The starting design is an antibody Fv that sits against a largely helical surface of isoform 3 of Centromere protein S. Nothing here was measured: both the structures and the effects on binding are computational predictions.

Target sequence: MEEEAETEEQQRFSYQQRLKAAVHYTVGCLCEEVALDKEMQFSKQTIAAISELTFRQCENFAKDLEMFASICRKRQE

Starting design: VH: QVQLVQSGAEVKKPGASVKVSCKASGYIIGRYDHNWMRQAPGQGLEWMGWIDIEEGKITYADKFQGRVTFTLDTSISTAYMELSRLRSDDTAVYYCARMKGFDNIFEYWGQGTLVTVSS VL: DVVMTQSPLSLPVTLGQPASISCRSSQSLLDSNGFLYLHWYLQKPGQSPQLLIYLASNRYSGVPDRFSGSGSGTDFTLKISRVEAEDVGVYYCMQAVQTPFTFGQGTKLEIK

Predicted starting complex, target first:
Amino acid sequence: MEEEAETEEQQRFSYQQRLKAAVHYTVGCLCEEVALDKEMQFSKQTIAAISELTFRQCENFAKDLEMFASICRKRQE
Amino acid sequence: QVQLVQSGAEVKKPGASVKVSCKASGYIIGRYDHNWMRQAPGQGLEWMGWIDIEEGKITYADKFQGRVTFTLDTSISTAYMELSRLRSDDTAVYYCARMKGFDNIFEYWGQGTLVTVSS
Amino acid sequence: DVVMTQSPLSLPVTLGQPASISCRSSQSLLDSNGFLYLHWYLQKPGQSPQLLIYLASNRYSGVPDRFSGSGSGTDFTLKISRVEAEDVGVYYCMQAVQTPFTFGQGTKLEIK
């Protein structure tokens, strides 16, 4: 029953937002661990910047893997 | 293991003060923001304020400004909340919580301290 | 101050059935970084609150996948796909976009 549930496009957008938030939380946790180990602090702005860059790189990597998989299928044909 | 252990229940008369302690273990207390909340019997949660480590300042909710004081003693890993000029409507369970400051998440909570104000 | 309004305030549910809790804010909880600063906490009987959902839709570590959060701007929903006995307690939404941090009134979930 999809007519009263979110559309496929809304589900993909919602999933990406959850993934972005999860990466942000994970980066924040890692930064806290590094800060404790190195006796330093990361500002909230720095954590946000690292999180954004991390998400972009993960996204770009996934796109590259998808492209590589497409090329491999064509070569097998 | 992160743990917050609060001081025991207190009974106070109107006009008195109370000081609730919150002892941290498993982390360096001075490296994290700590928040205080309270919950009157049968009621919801109310934020009282926080110590913001990144900005080095204390913020009190307007309702409590002038009556509440937060302190932090890093040498014994203990946070304190002192509330003065107590009234009967200050009867509540008081909680301390460690906040993950980059997203303002109350990740770890103390067990709560019941403060009863009655004549 | 941002006013948080929960509904229902009392939620009796049969074991194994779904539950849904609504939370509405008086202003947008969307931060400039693109995240919705709405967290959900559960206070089980006789216990301190515990984190369930952060940033509107992300489950905290150890939270069962039968819990899910959703929402946008000012309207948020917490859903439990199949209620279990351990889910009894009071659920609070909290806005974390600005001080003073504010909670909804709480939704008491009970098994009927």

Numbering runs sequentially along each chain. Binder residues carry a VH or VL prefix, and the rest belong to the target.

CDR-H3 gathers around the target's Tyr25, with VH Lys100, VH Phe102 and VH Ile105 against it and VH Glu107 forming a hydrogen bond. VH Lys100 also makes a salt bridge to Glu32, and VH Asp103 hydrogen-bonds to His24. Further along, VH Arg31 rests on Leu36, while VL covers the stretch from Arg18 to Tyr25. Each candidate is built on the best design so far, the incumbent, and compared with it.

What happens with VH Tyr32→Lys / VL Asn58→Phe? The candidate is predicted to bind more weakly and is dropped. The tyrosine only grazes Glu32 and Leu36, while the asparagine hydrogen-bonds to the Arg18 backbone, which a phenylalanine side chain cannot do. The new complex cannot be modelled reliably, so the cause remains open.

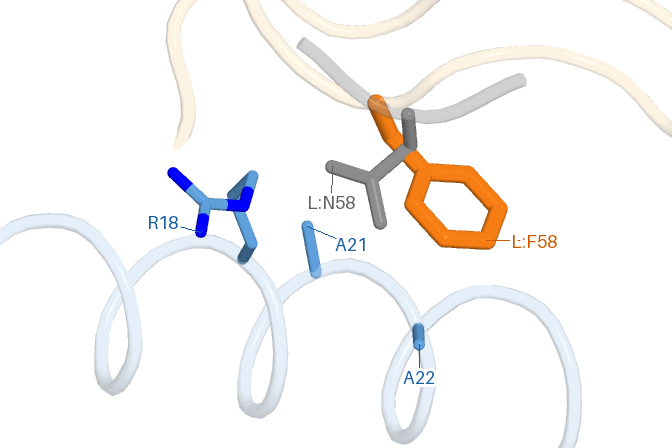
VL Asn58→Phe near Arg18, Ala21 and Ala22, with the old side chain gray, the new one orange and the target blue. In every panel, a dashed line is a polar contact in that particular model; the text counts only contacts that most of the models share.

How does VH Asp103→Ile / VL Tyr54→Leu fare? It is predicted to bind more tightly and becomes the incumbent. VH 103 trades its hydrogen bond to His24 for packing against Tyr25, which VL 54 still touches as leucine. VH Phe102 gains His24 and VL Asn58 gains Ala21 and Ala22, although VH Ile105 and VH Glu107 lose their hold on Tyr25. Aliphatic side chains may suit that aromatic ring, but neither replacement can be credited alone.

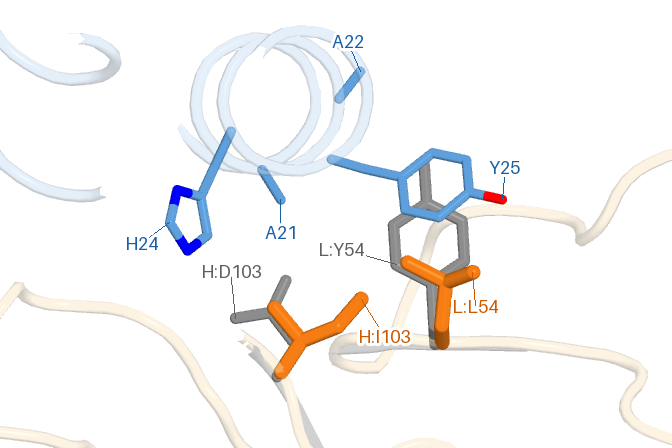
VL Tyr54→Leu / VH Asp103→Ile with Ala21, Ala22, His24 and Tyr25.

What about VH Arg31→Asn / VH Lys100→Arg? Predicted binding is about the same, so the incumbent stays. VH 31 exchanges hydrogen bonds to the backbones of Ala35 and Met40 for contact with Leu36. Arginine at VH 100 preserves the positive charge and the Glu32 salt bridge, but no longer lies against Tyr25.

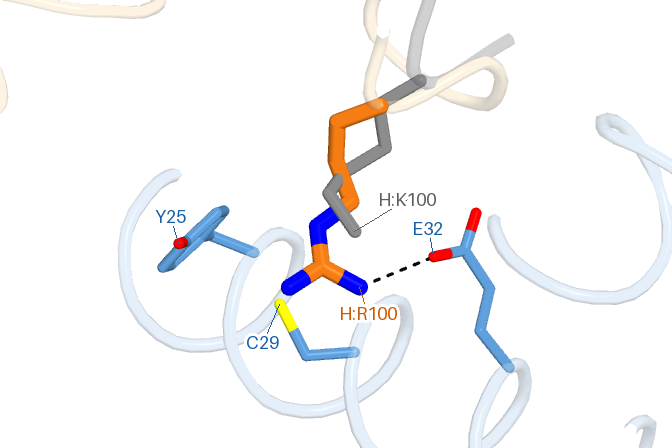
VH Lys100→Arg beside Tyr25, Cys29 and Glu32.

Does VH Asn104→Glu / VL Phe35→Ser change things? The prediction hardly moves, and neither is kept. The glutamate forms a salt bridge with Lys44, while the serine swaps the ring's packing against Lys20, Ala21 and His24 for a hydrogen bond to His24. A gain and a loss may be cancelling.

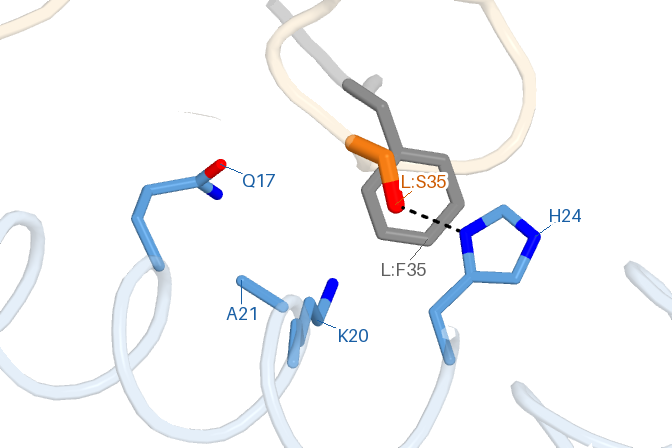
VL Phe35→Ser with Gln17, Lys20, Ala21 and His24.

What does VL Gly34→Thr do? It leaves predicted binding essentially unchanged and is set aside. Like glycine, threonine only brushes Gln17, so the added side chain finds little to hold.

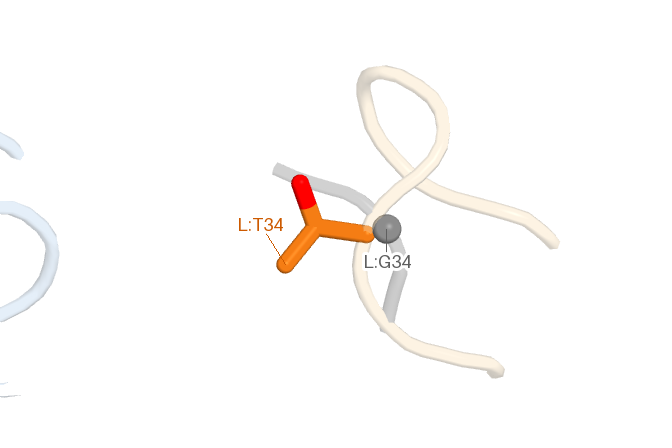
VL Gly34→Thr, with no target residue near enough to draw.

How about VH Glu107→Asp / VL Leu55→Tyr? This pair is predicted to bind about as well as the incumbent, which remains. The shorter acid loses a marginal contact with Tyr25. The tyrosine keeps leucine's contact with Ala21 and adds packing and a hydrogen bond to His24, perhaps offset by VL Asn58 leaving Ala21 and Ala22.

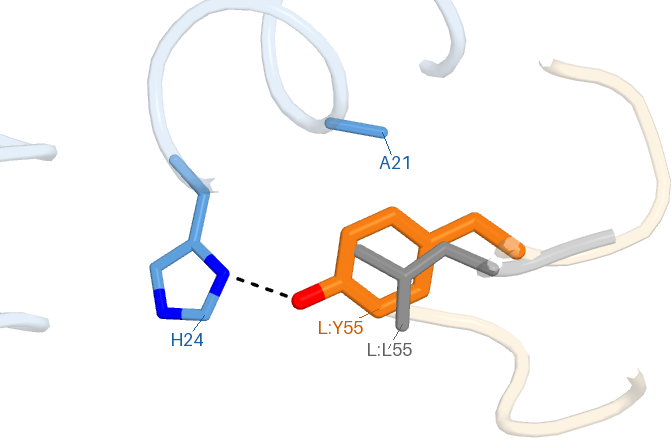
VL Leu55→Tyr next to Ala21 and His24.

Where does VH Gly101→Glu / VL Tyr60→Pro lead? To a candidate predicted to bind more weakly, which is discarded. VH 101 goes from skimming Lys44 to packing against it with a backbone hydrogen bond, and VL 60 stays at the fringe of Tyr25. These contacts do not explain the loss. Removing a glycine and adding a proline both restrict the backbone, which might strain the loops.

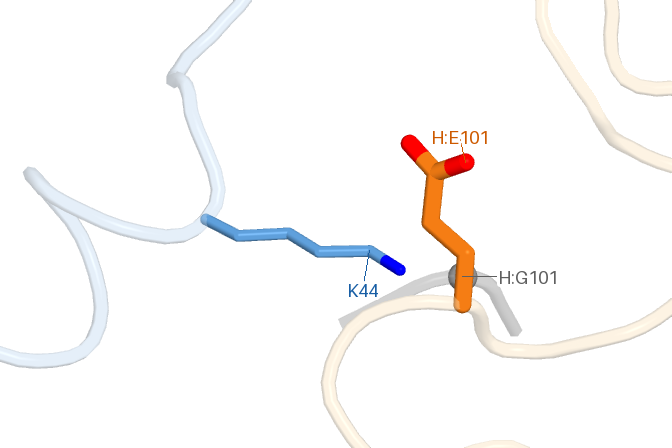
VH Gly101→Glu beside Lys44.

What comes of VL Tyr37→Met? The design is predicted to bind more tightly, and the methionine is carried forward. The tyrosine scarcely reaches His24, and the methionine has no consistent target contact. Elsewhere, VH Glu54 gains a hydrogen bond to the Lys44 backbone, so the benefit may be indirect, through how the loops settle.

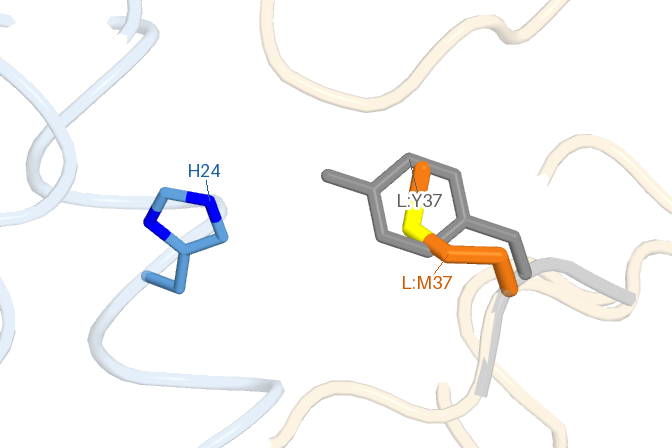
VL Tyr37→Met near His24.

How does VL Leu54→Thr / VL Ser57→Gly compare? It is predicted to bind more weakly and goes no further. Both residues shrink, and their packing against Tyr25 and Arg18, respectively, fades to a light touch. VH Arg31 and VH Glu54 also lose their hydrogen bonds to the target backbone. New contacts elsewhere apparently fail to compensate.

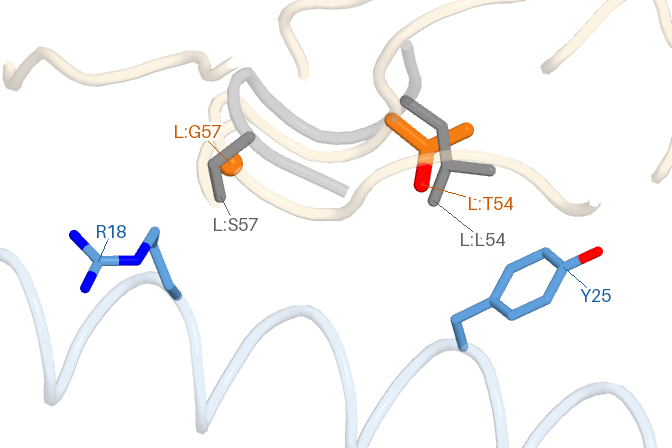
VL Leu54→Thr / VL Ser57→Gly with Arg18 and Tyr25.

What follows from VH Glu54→Asp / VL Phe35→Tyr? Little changes in predicted binding, and the incumbent stands. The shorter acid gives up Ser43 and Lys44 and merely skirts Gln41 and Phe42. The tyrosine keeps Lys20 and His24 but loses Ala21. The contacts do not show why these losses cost so little.

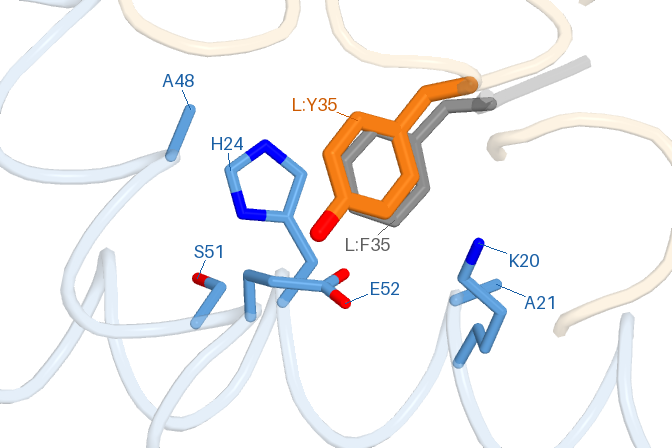
VL Phe35→Tyr among Lys20, Ala21, His24, Ala48, Ser51 and Glu52.

And VH Asp33→Tyr / VH Phe102→Arg? This candidate is predicted to bind far more weakly and is rejected. In the incumbent, the aspartate lies at the edge of Lys44, while the phenylalanine nestles among His24, Tyr25, Gly28, Glu32 and Ile47. Burying a charge in place of that ring is plausibly costly, but no reliable structure emerges, and the two replacements cannot be separated.

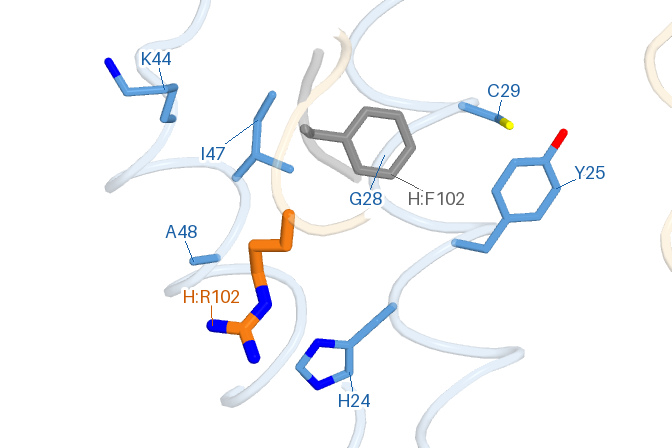
VH Phe102→Arg amid His24, Tyr25, Gly28, Cys29 and Ile47.

Does VL Gly34→Met make a difference? No appreciable one is predicted, so glycine stays. Even this long, flexible side chain makes only the same glancing contact with Gln17.

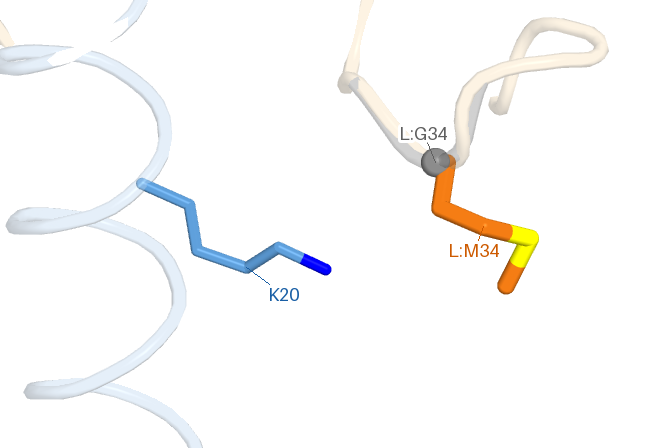
VL Gly34→Met near Lys20.

What is the effect of VL Phe35→Leu? With leucine, the design is predicted to bind more tightly and takes over as incumbent. Leucine covers Lys20, Ala21 and His24, as the ring does. VH Asp52 gains a salt bridge to Lys44, while VH Phe102 loses His24 and VL Asn58 loses Ala22. A smaller hydrophobic group may let the Fv seat better while retaining the packing that serine gives up.

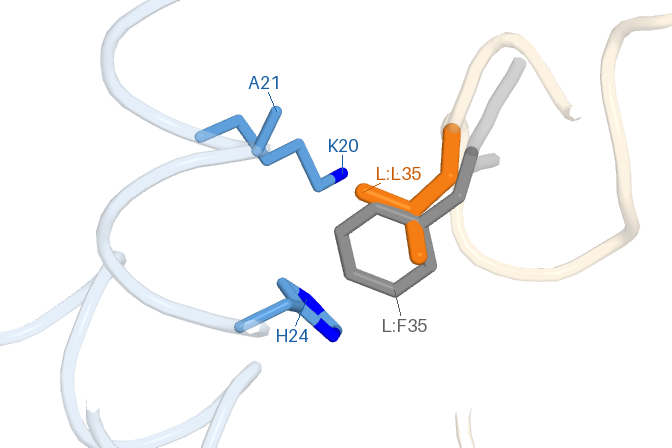
VL Phe35→Leu against Lys20, Ala21 and His24.

How does VL Leu55→Arg turn out? It is predicted to bind far more weakly, and leucine stays. Arginine keeps the Ala21 contact and adds packing and a hydrogen bond to His24. Across the interface, however, VH Asp33 and VH Asp52 lose their salt bridges to Lys44, and VH Arg31 leaves Leu36. Since the earlier pair containing tyrosine here is tolerated, charge seems a likelier problem than size.

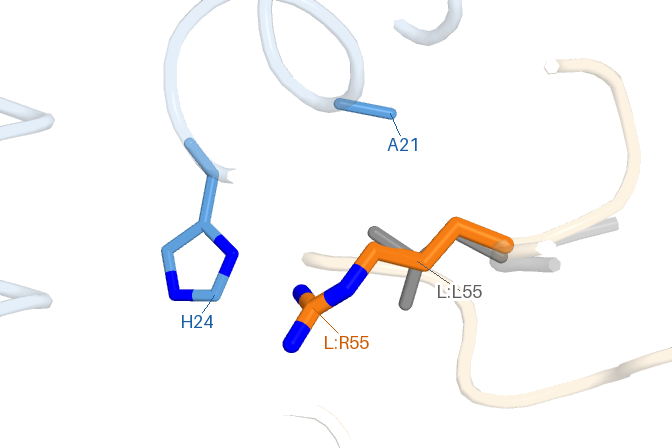
VL Leu55→Arg beside Ala21 and His24.

What does VL Asn33→Thr bring? Predicted binding stays level, and the replacement is not adopted. Contact with His24 goes, but the backbone hydrogen bond with Lys20 survives, suggesting that it does not depend on asparagine.

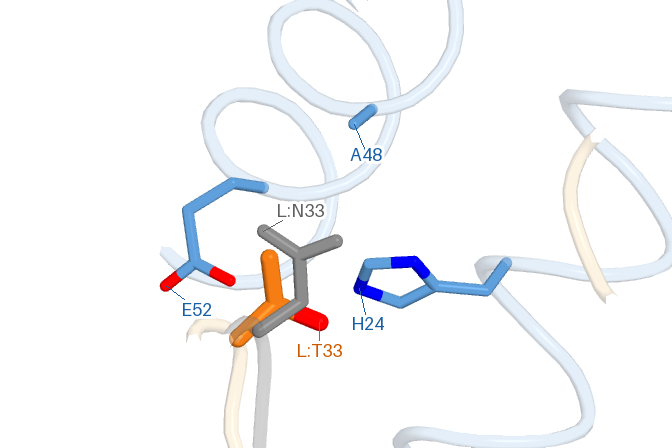
VL Asn33→Thr with His24, Ala48 and Glu52.

What happens with VH Lys100→Leu / VL Asn58→Trp? The two designs are predicted to bind similarly, so the incumbent holds. Leucine retains Tyr25 but forfeits the Glu32 salt bridge. Tryptophan settles against Ala22, which the asparagine now hardly reaches, and VH Ile105 regains Tyr25. Extra nonpolar contact may balance the lost charge pair.

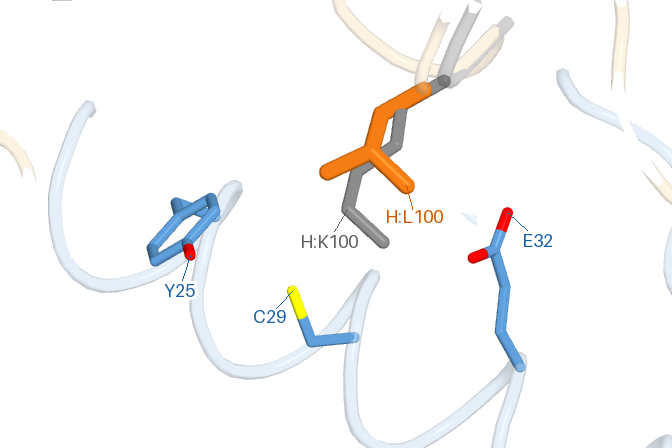
VH Lys100→Leu near Tyr25, Cys29 and Glu32.

How does VL Leu55→Lys fare? The candidate is predicted to bind far more weakly and is dropped. Lysine still touches Ala21 and adds hydrogen bonds to its backbone and to His24, yet VH Asp33 and VH Asp52 again lose their salt bridges to Lys44. The parallel with arginine suggests that a positive charge here, facing a helix that bears Arg18 and Lys20, unsettles the wider interface.

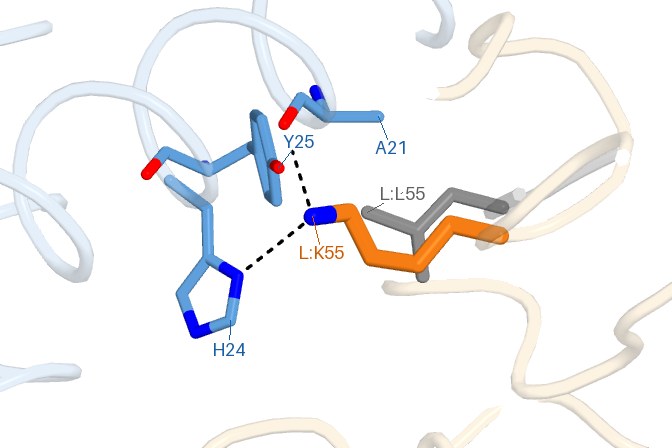
VL Leu55→Lys with Ala21, His24 and Tyr25.

What about VL Gly34→Asp? Binding is predicted to be much the same, and glycine is retained. Faint contacts with Gln17 and Lys20 give way to a backbone hydrogen bond with Gln17, which may be worth little at an edge where water can compete.

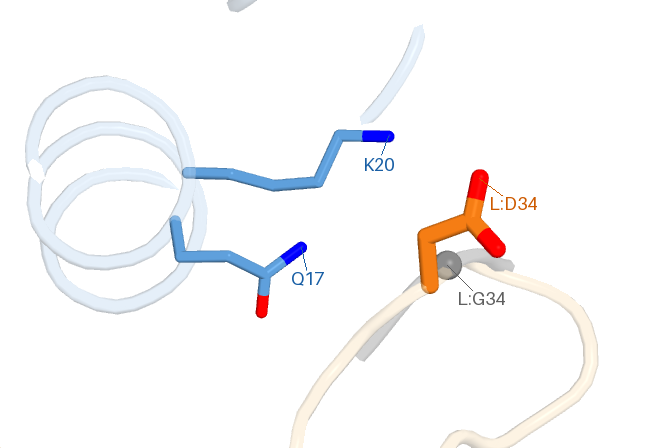
VL Gly34→Asp beside Gln17 and Lys20.

The best design overall carries VH Asp103→Ile / VL Phe35→Leu / VL Tyr37→Met / VL Tyr54→Leu. It is predicted to bind far more tightly than the start, and its interface is modelled with moderate confidence.

Final design: VH: QVQLVQSGAEVKKPGASVKVSCKASGYIIGRYDHNWMRQAPGQGLEWMGWIDIEEGKITYADKFQGRVTFTLDTSISTAYMELSRLRSDDTAVYYCARMKGFINIFEYWGQGTLVTVSS VL: DVVMTQSPLSLPVTLGQPASISCRSSQSLLDSNGLLMLHWYLQKPGQSPQLLILLASNRYSGVPDRFSGSGSGTDFTLKISRVEAEDVGVYYCMQAVQTPFTFGQGTKLEIK

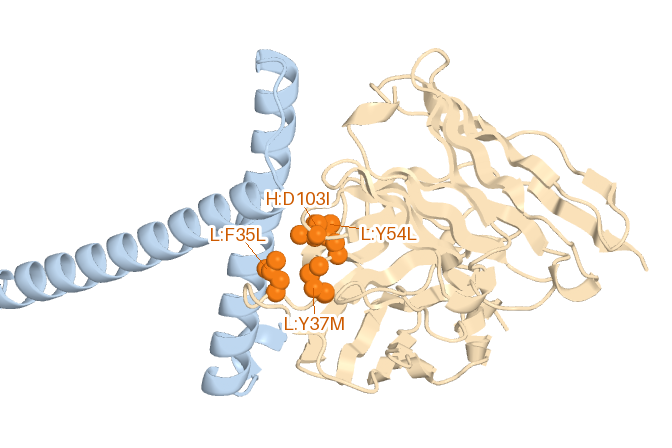
The final complex, with the target pale blue, the binder pale orange and the changed side chains as orange spheres.

The predictions favor a hydrophobic cover over the target helix around Tyr25. VH Ile103 and VL Leu54 lie against that ring, and the aromatic VH Phe102 spans it along with Gly28, Cys29, Glu32 and Ile47. Leucines at VL 35 and VL 55 suit the patch around Ala21, and just off the interface, methionine is preferred to tyrosine at VL 37.

Around this core, the favored design pairs its charges. The acidic VH Asp33, VH Asp52 and VH Glu54 surround Lys44, and VH Lys100 meets Glu32, though that bridge appears replaceable. VL 34 accepts varied side chains without predicted gain.

The clearest thing to avoid is a positive charge at VL 55, even when it adds local hydrogen bonds. With less certainty, because the replacements come in pairs, the predictions also disfavor putting a charge at VH 102, trimming VL 54 and VL 57, and stiffening the loops at VH 101 and VL 60.